The target is the proteinase inhibitor I42 chagasin domain-containing protein from Pseudomonadota.

Target sequence: MANERATMNFQPAIGEQIVVELPATPGAGVVWSVPPAPAGCTITQIDSKPDNTGIGGTTLQRFTVSCGKPGQIQLRFELKRPWEDTVRAVQPVTIDVK

Starting binder sequence: SEKEFNKIVDNATDKELVELNRELRELIVEVLGEEYLDYFGLGELVLENGNHIDPEGFEPAKKYTKKQVKEMLKWHYKMFLETYKALQ

Co-folded model of the target and the binder:
């Protein structure tokens, strides 16, 4: 069963970038995927390389989100192995663009 | 190279995929060390009967399709290469 995490909330201005940081273990294939960006929004993944500072250390996947229109946007990031169907966790994100 | 490995995986028979998995596990141990095998969570493979128990704990055997096995091998070889480069 997938674990649903508490919703993250952001209130950016139009065009302002927010950063969503999510812990993953990409060496084991367990990574966050993002739904397609809603119209007017851009979502970009940055700095998702494995962290070798210690075995079992977390790697933070980082996503920037910016939107060009005011309004409320809801995203659901899913944690899974790309080759498996099982979703391990869900991170809801609410963005109130002002 | 990653490109050449991916081509080999794409053209592999069921038996060859099982062997490639074993060889990748051995390569990870030899080049990076046994602790990295645990970090990757790369278990033994029994095609059509799913994975056996991996180092992360006891899980029911998972059945992977041939396509899923190919994607898994490509992912772990890519991660092996990236990890090796990062340690240089």
């Amino acid at each position: 069963m997938a674990n649903e995490r508490a919703t993250m909330n952001f209130q950016p201005a139009i065009g302002e970038q927010i950063v969503v940081e999510l812990p993953a273990t990409p060496g084991a294939g367990v990574v966050w995927s993002v739904p397609p960006a809603p119209a007017g929004c851009t979502i970009t993944q940055i700095d998702s390389k494995p962290d070798n500072t210690g075995i079992g250390g977390t790697t933070l996947q980082r996503f920037t989100v910016s939107c060009g229109k005011p309004g409320q946007i809801q995203l659901r990031f899913e944690l899974k192995r790309p080759w498996e169907d099982t979703v391990r966790a869900v991170q809801p994100v609410t963005i109130d663009v002002k | 190279s990653e490109k050449e490995f991916n081509k080999i995986v794409d053209n592999a028979t069921d038996k060859e995929l099982v062997e490639l998995n074993r060889e990748l596990r051995e390569l990870i141990v030899e080049v990076l060390g046994e602790e990295y095998l645990d970090y990757f969570g790369l278990g033994e493979l029994v095609l059509e009967n799913g994975n056996h128990i991996d180092p992360e704990g006891f899980e029911p055997a998972k059945k992977y399709t041939k396509k899923q096995v190919k994607e898994m091998l490509k992912w772990h070889y890519k991660m092996f290469l990236e990890t090796y480069k990062a340690l240089q």

Nothing here was measured: all structures and effects on binding are a model's predictions.

What happens when the starting binder, our first template, takes Q68R/M72P/W75L in helix 4?

Result: Predicted binding is much weaker, and the template stays. The mutant cannot be placed on the target with confidence. All three original residues lie against target W83: Q68 also hydrogen-bonds to its backbone, while W75 reaches target P26, G29, V31 and P82 and hydrogen-bonds to the P26 backbone. Leucine probably cannot cover that surface, and proline tends to break helices, but the changes cannot be judged separately.

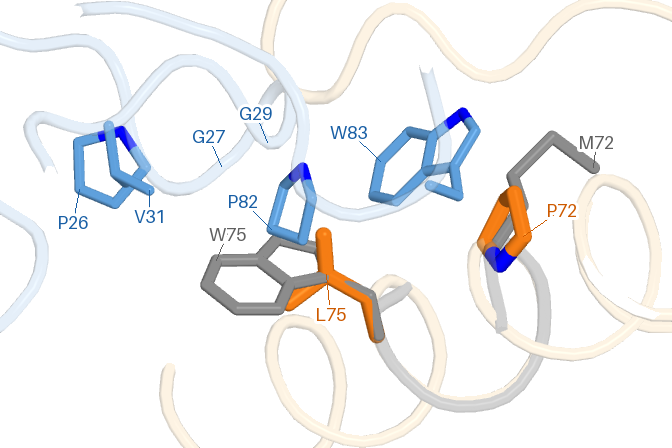
W75L and M72P, overlaid on the earlier pose near target P26, V31, P82 and W83, with old side chains gray, new ones orange and target residues blue. Each close-up shows one of several predicted models, with close polar atoms joined by dashes; the text follows the consensus of the predictions, so the two can differ.

How does Y64F/E71D, in strand 3 and helix 4, compare?

Result: The mutant has weaker predicted binding and is set aside. Binder Y64 rests against target W83 and E84 and hydrogen-bonds to E84, whereas phenylalanine, lacking the hydroxyl, only grazes E84. Binder position 71 skims target W83 with either acid. The missing hydroxyl is the likelier cause, though it is not tested alone.

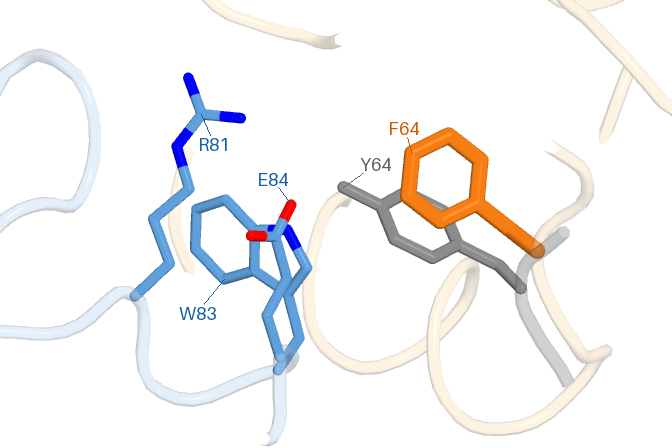
Y64F beside target R81, W83 and E84.

What does H76R do in helix 4?

Result: It weakens predicted binding, so the template keeps histidine. Both side chains contact target W83, but arginine brings a positive charge close to target R81, and binder W75 loses its packing against target P26. Charge repulsion and a longer side chain may both disturb the fit.

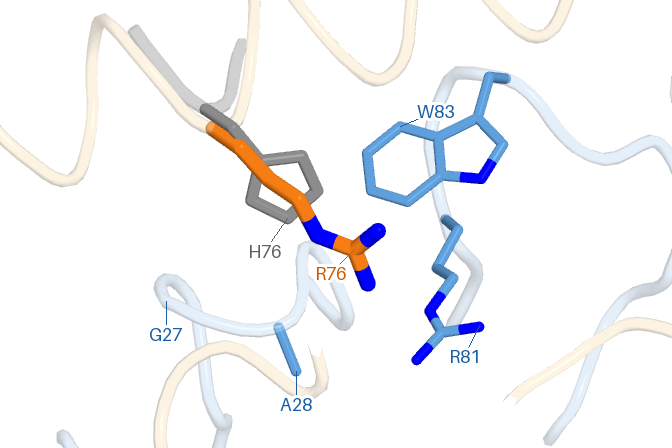
H76R with target G27, A28, R81 and W83.

What follows from G41E, in a binder loop?

Result: Predicted binding is stronger, and this mutant becomes the template. Glycine hardly reaches target R81. Glutamate forms a salt bridge with it, adds a backbone hydrogen bond to it and lies against target A28. Binder Y39 and K62 also gain packing with target G57 and E84, respectively. An acid appears to suit this positively charged spot.

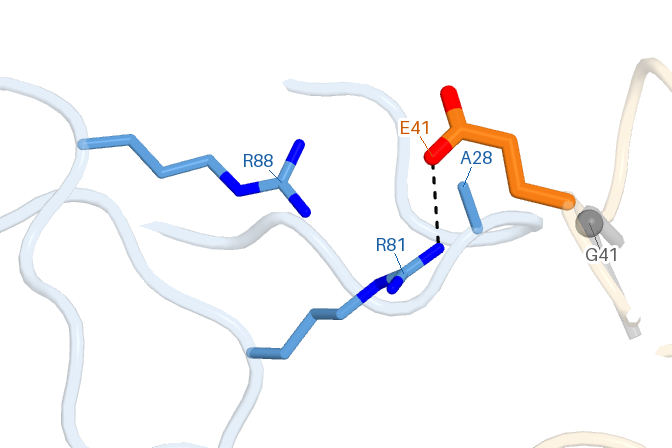
G41E near target A28, R81 and R88.

How does the binder respond to F40L/Y64H/M72D, spread over helix 3, strand 3 and helix 4?

Result: Much weaker binding is predicted, with no reliable bound arrangement, and the mutant is dropped. In the template, F40 covers target G27, Y64 engages target W83 and E84, and M72 leans on W83. Shrinking two rings and placing a charge against tryptophan could each be costly; their shares are unknown.

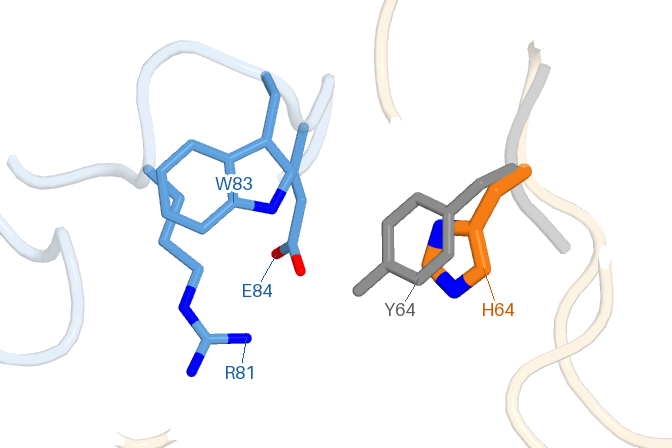
Y64H, superimposed on the earlier pose, with target R81, W83 and E84.

What about L37K/I53Y, in helix 3 and strand 2?

Result: The template is retained, as predicted binding is much weaker. Neither position makes lasting contact with the target before or after, although binder K62 stops packing against target E84. The contacts do not explain so large a drop. These hydrophobic residues may support the binder's own fold.

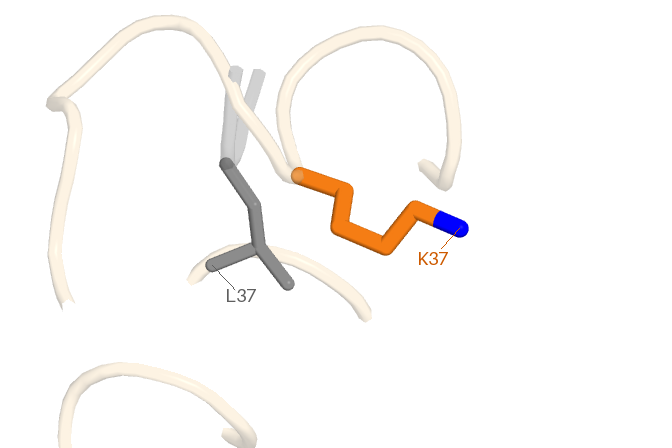
L37K, with no target residue close enough to draw.

What is the effect of T83R in the binder's helix 4?

Result: Predicted binding is essentially unchanged, and threonine stays. Neither side chain holds a steady contact with the target, which probably explains why a longer, charged residue is tolerated.

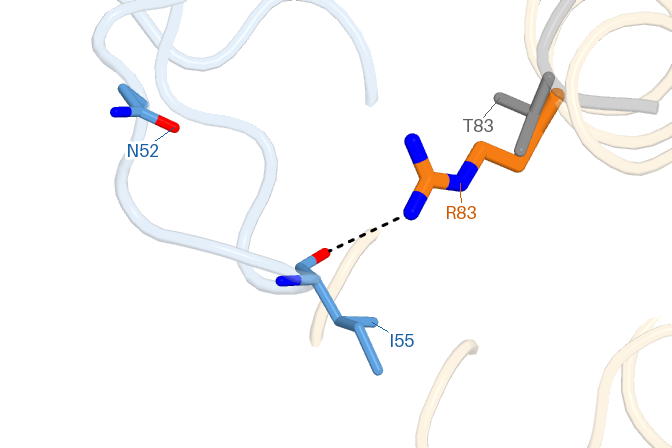
Binder T83R near target N52 and I55.

How does H76W fare in helix 4?

Result: This change makes predicted binding much weaker and is not kept. Tryptophan retains the contact with target W83, adds one with R81 and hydrogen-bonds to the G27 backbone. However, binder E41 loses its backbone hydrogen bond to target R81, and binder Y64 no longer packs against W83. Taken with H76R, this suggests that larger side chains here unsettle their neighbours, even when they add contacts of their own.

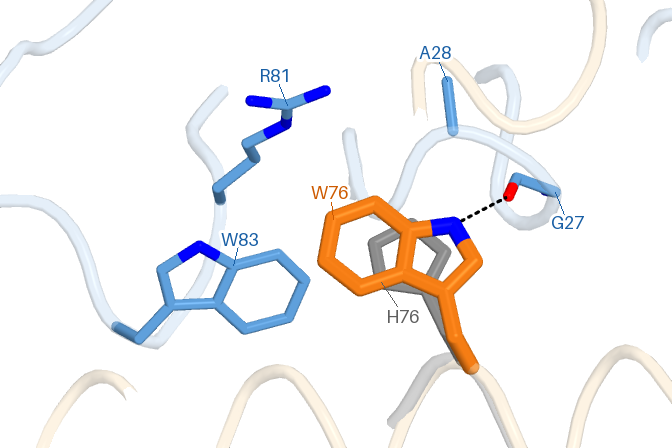
H76W among target G27, A28, R81 and W83.

What happens with F40N in helix 3?

Result: Predicted binding weakens, leaving the template as it is. Phenylalanine lies against target G27, but asparagine finds no steady partner. Binder Y39 and K62 lose packing with target G57 and E84, although binder Y64 gains a hydrogen bond to target W83. Glycine leaves its backbone exposed, and a broad ring probably covers it better than a small polar group.

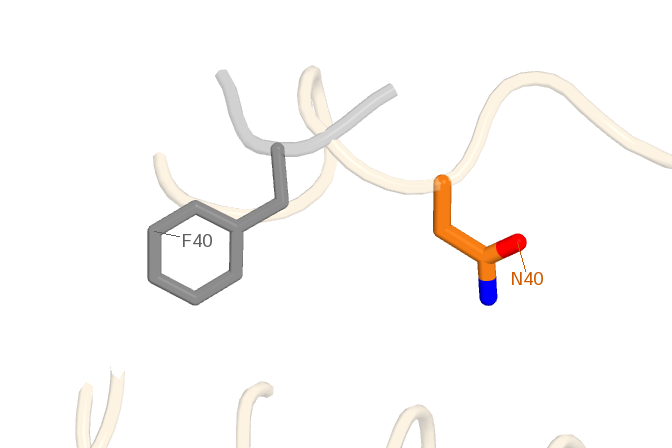
F40N, with the old binder overlaid on the new pose and no target residue near enough to show.

What does M72L do in helix 4?

Result: Predicted binding is much weaker, so methionine remains. Both residues contact target W83, and the one lost interaction is the backbone hydrogen bond from binder E41 to target R81. That hardly accounts for the size of the effect. Methionine's flexible, unbranched chain may fit the tryptophan ring in a way that branched leucine cannot.

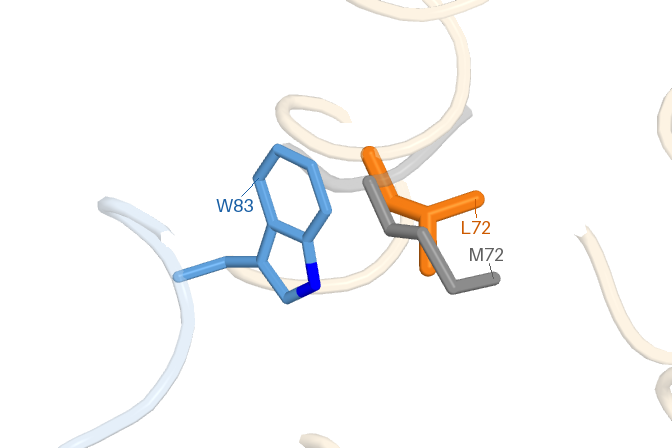
M72L next to target W83.

How does F40I/E41K/T83V, in helix 3, the nearby loop and helix 4, compare?

Result: The mutant is passed over, with much weaker predicted binding. Isoleucine only brushes target G27. Lysine keeps the contact with target A28 and gains a backbone-to-backbone hydrogen bond with G27, but both bonds to target R81 disappear. Binder K62 also loses packing with target E84, while binder position 83 stays out of contact. The lost ring and reversed charge are plausible causes, though neither is isolated.

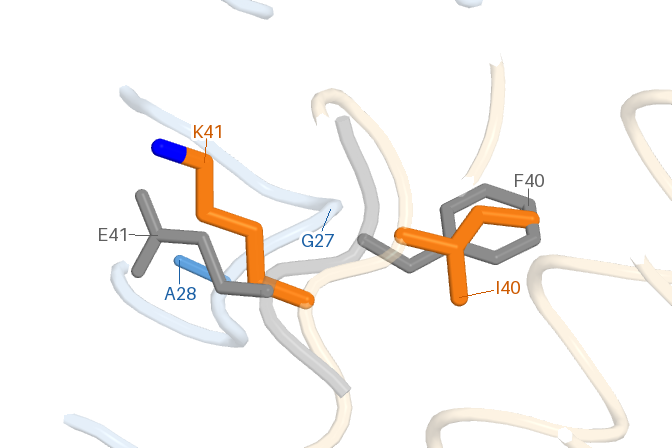
E41K and F40I by target G27 and A28, with the old binder laid onto the new pose.

What follows from F40Y in helix 3?

Result: Predicted binding stays about level, and the template keeps phenylalanine. Tyrosine still covers target G27 and adds a backbone hydrogen bond to target R81, while binder Y39 loses its packing on target G27 and G57. Gains and losses may cancel. Compared with F40N, the outcome suggests that the aromatic ring is what matters.

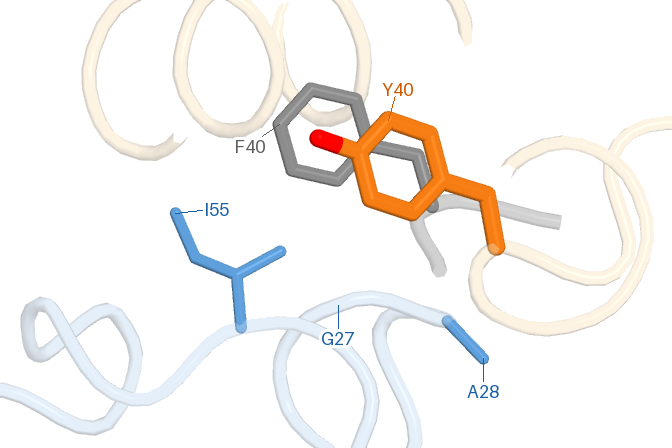
F40Y with target G27, A28 and I55.

What happens when E41G/M72K alters the loop and helix 4 together?

Result: Binding is predicted to be weaker, and neither change is kept. Returning to glycine removes the contacts with target A28 and R81, and binder Y39 parts from target G57. Lysine still lies against target W83, perhaps because its chain is unbranched like methionine's. Undoing G41E could explain the decline, so lysine's own effect is unclear.

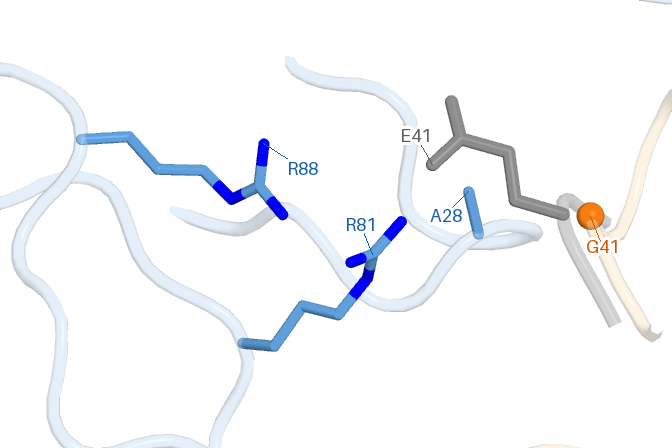
E41G near target A28, R81 and R88.

How does the binder take F40E/K62G/M72W, in helix 3, strand 3 and helix 4?

Result: Predicted binding is much weaker, no dependable complex emerges, and the template stands. Glycine cannot make binder K62's salt bridge with target E84, glutamate replaces the ring over target G27, and tryptophan may crowd target W83. Any of these could contribute.

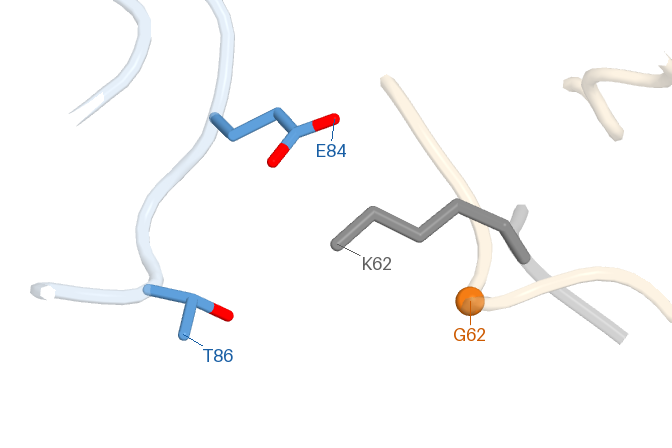
K62G, placed on the earlier pose, beside target E84 and T86.

What is the effect of Y39L/D54Y, in helix 3 and strand 2?

Result: Stronger binding is predicted, making this the new template. Binder Y39 packs against target G27, G56 and G57, whereas leucine only skims G27, A28 and G56. Binder position 54 has no steady contact either way. Elsewhere, binder Y36 gains a hydrogen bond to the backbone of target I55, and binder A86 and L87 settle against I55, while binder K62 loses packing with target E84. The smaller leucine may let this target loop nestle differently, but D54Y could also contribute.

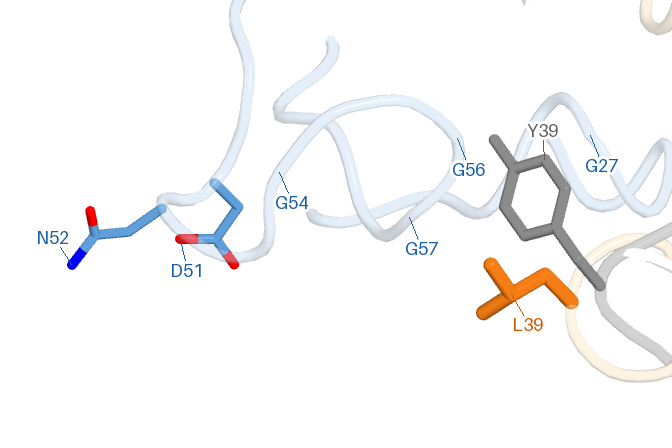
Y39L with target G27, N52, G56 and G57.

What does S1G/E35H/E71I do, at the N-terminus and in helices 3 and 4?

Result: Predicted binding is stronger, and all three changes enter the template. Binder positions 1 and 35 make no steady target contact before or after. Binder E71 scarcely meets target P82 and W83, while isoleucine packs against both. Binder K62 regains packing with target E84, although binder E41 loses its backbone hydrogen bond to target R81 and a salt bridge with target R88. A hydrophobic side chain against two rings is the likeliest source of the gain, but E71I is not tested alone.

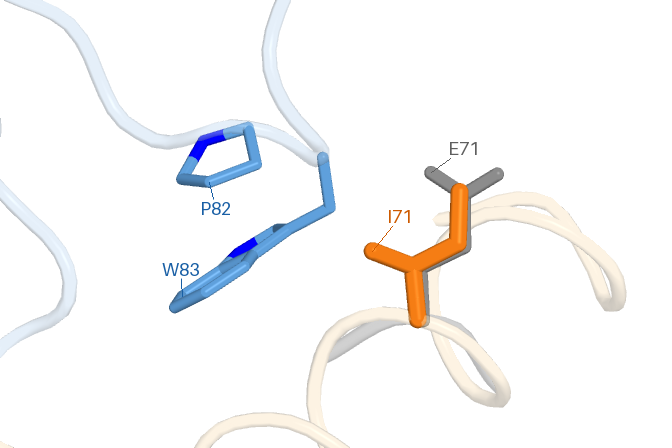
E71I beside target P82 and W83.

This mutant is the best design overall. It carries S1G/E35H/Y39L/G41E/D54Y/E71I, has a confidently modelled interface and is predicted to bind much more strongly than the starting binder.

Final binder sequence: GEKEFNKIVDNATDKELVELNRELRELIVEVLGEHYLDLFELGELVLENGNHIYPEGFEPAKKYTKKQVKIMLKWHYKMFLETYKALQ

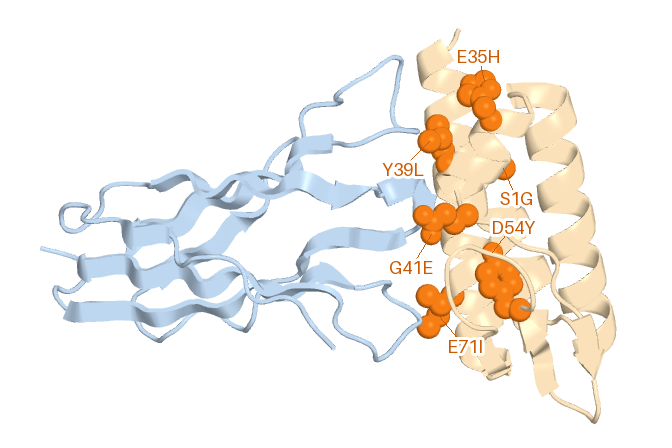
The whole final complex, with the target pale blue, the binder pale orange and side chains that differ from the start as orange spheres.

The predictions favor a binder that surrounds target W83. Binder Y64, Q68, I71, M72, W75 and H76 all contact it, and W75 and M79 extend the interface to target P26 and its neighbours. Methionine is preferred at 72 and compact histidine at 76. Tyrosine at 64, glutamine at 68, isoleucine at 71 and tryptophan at 75 are supported by their contacts and by combined changes only.

Around that centre, the predictions favor an aromatic ring at binder position 40 over target G27, an acid at 41 facing target R81, and a retained lysine at 62 opposite target E84. Binder Y36 and L39 meet the target loop at G56. They argue against positive charge near target R81, extra bulk at 76, leucine at 72, a small polar residue at 40, and replacing L37 and I53 together, even though neither holds a steady contact with the target.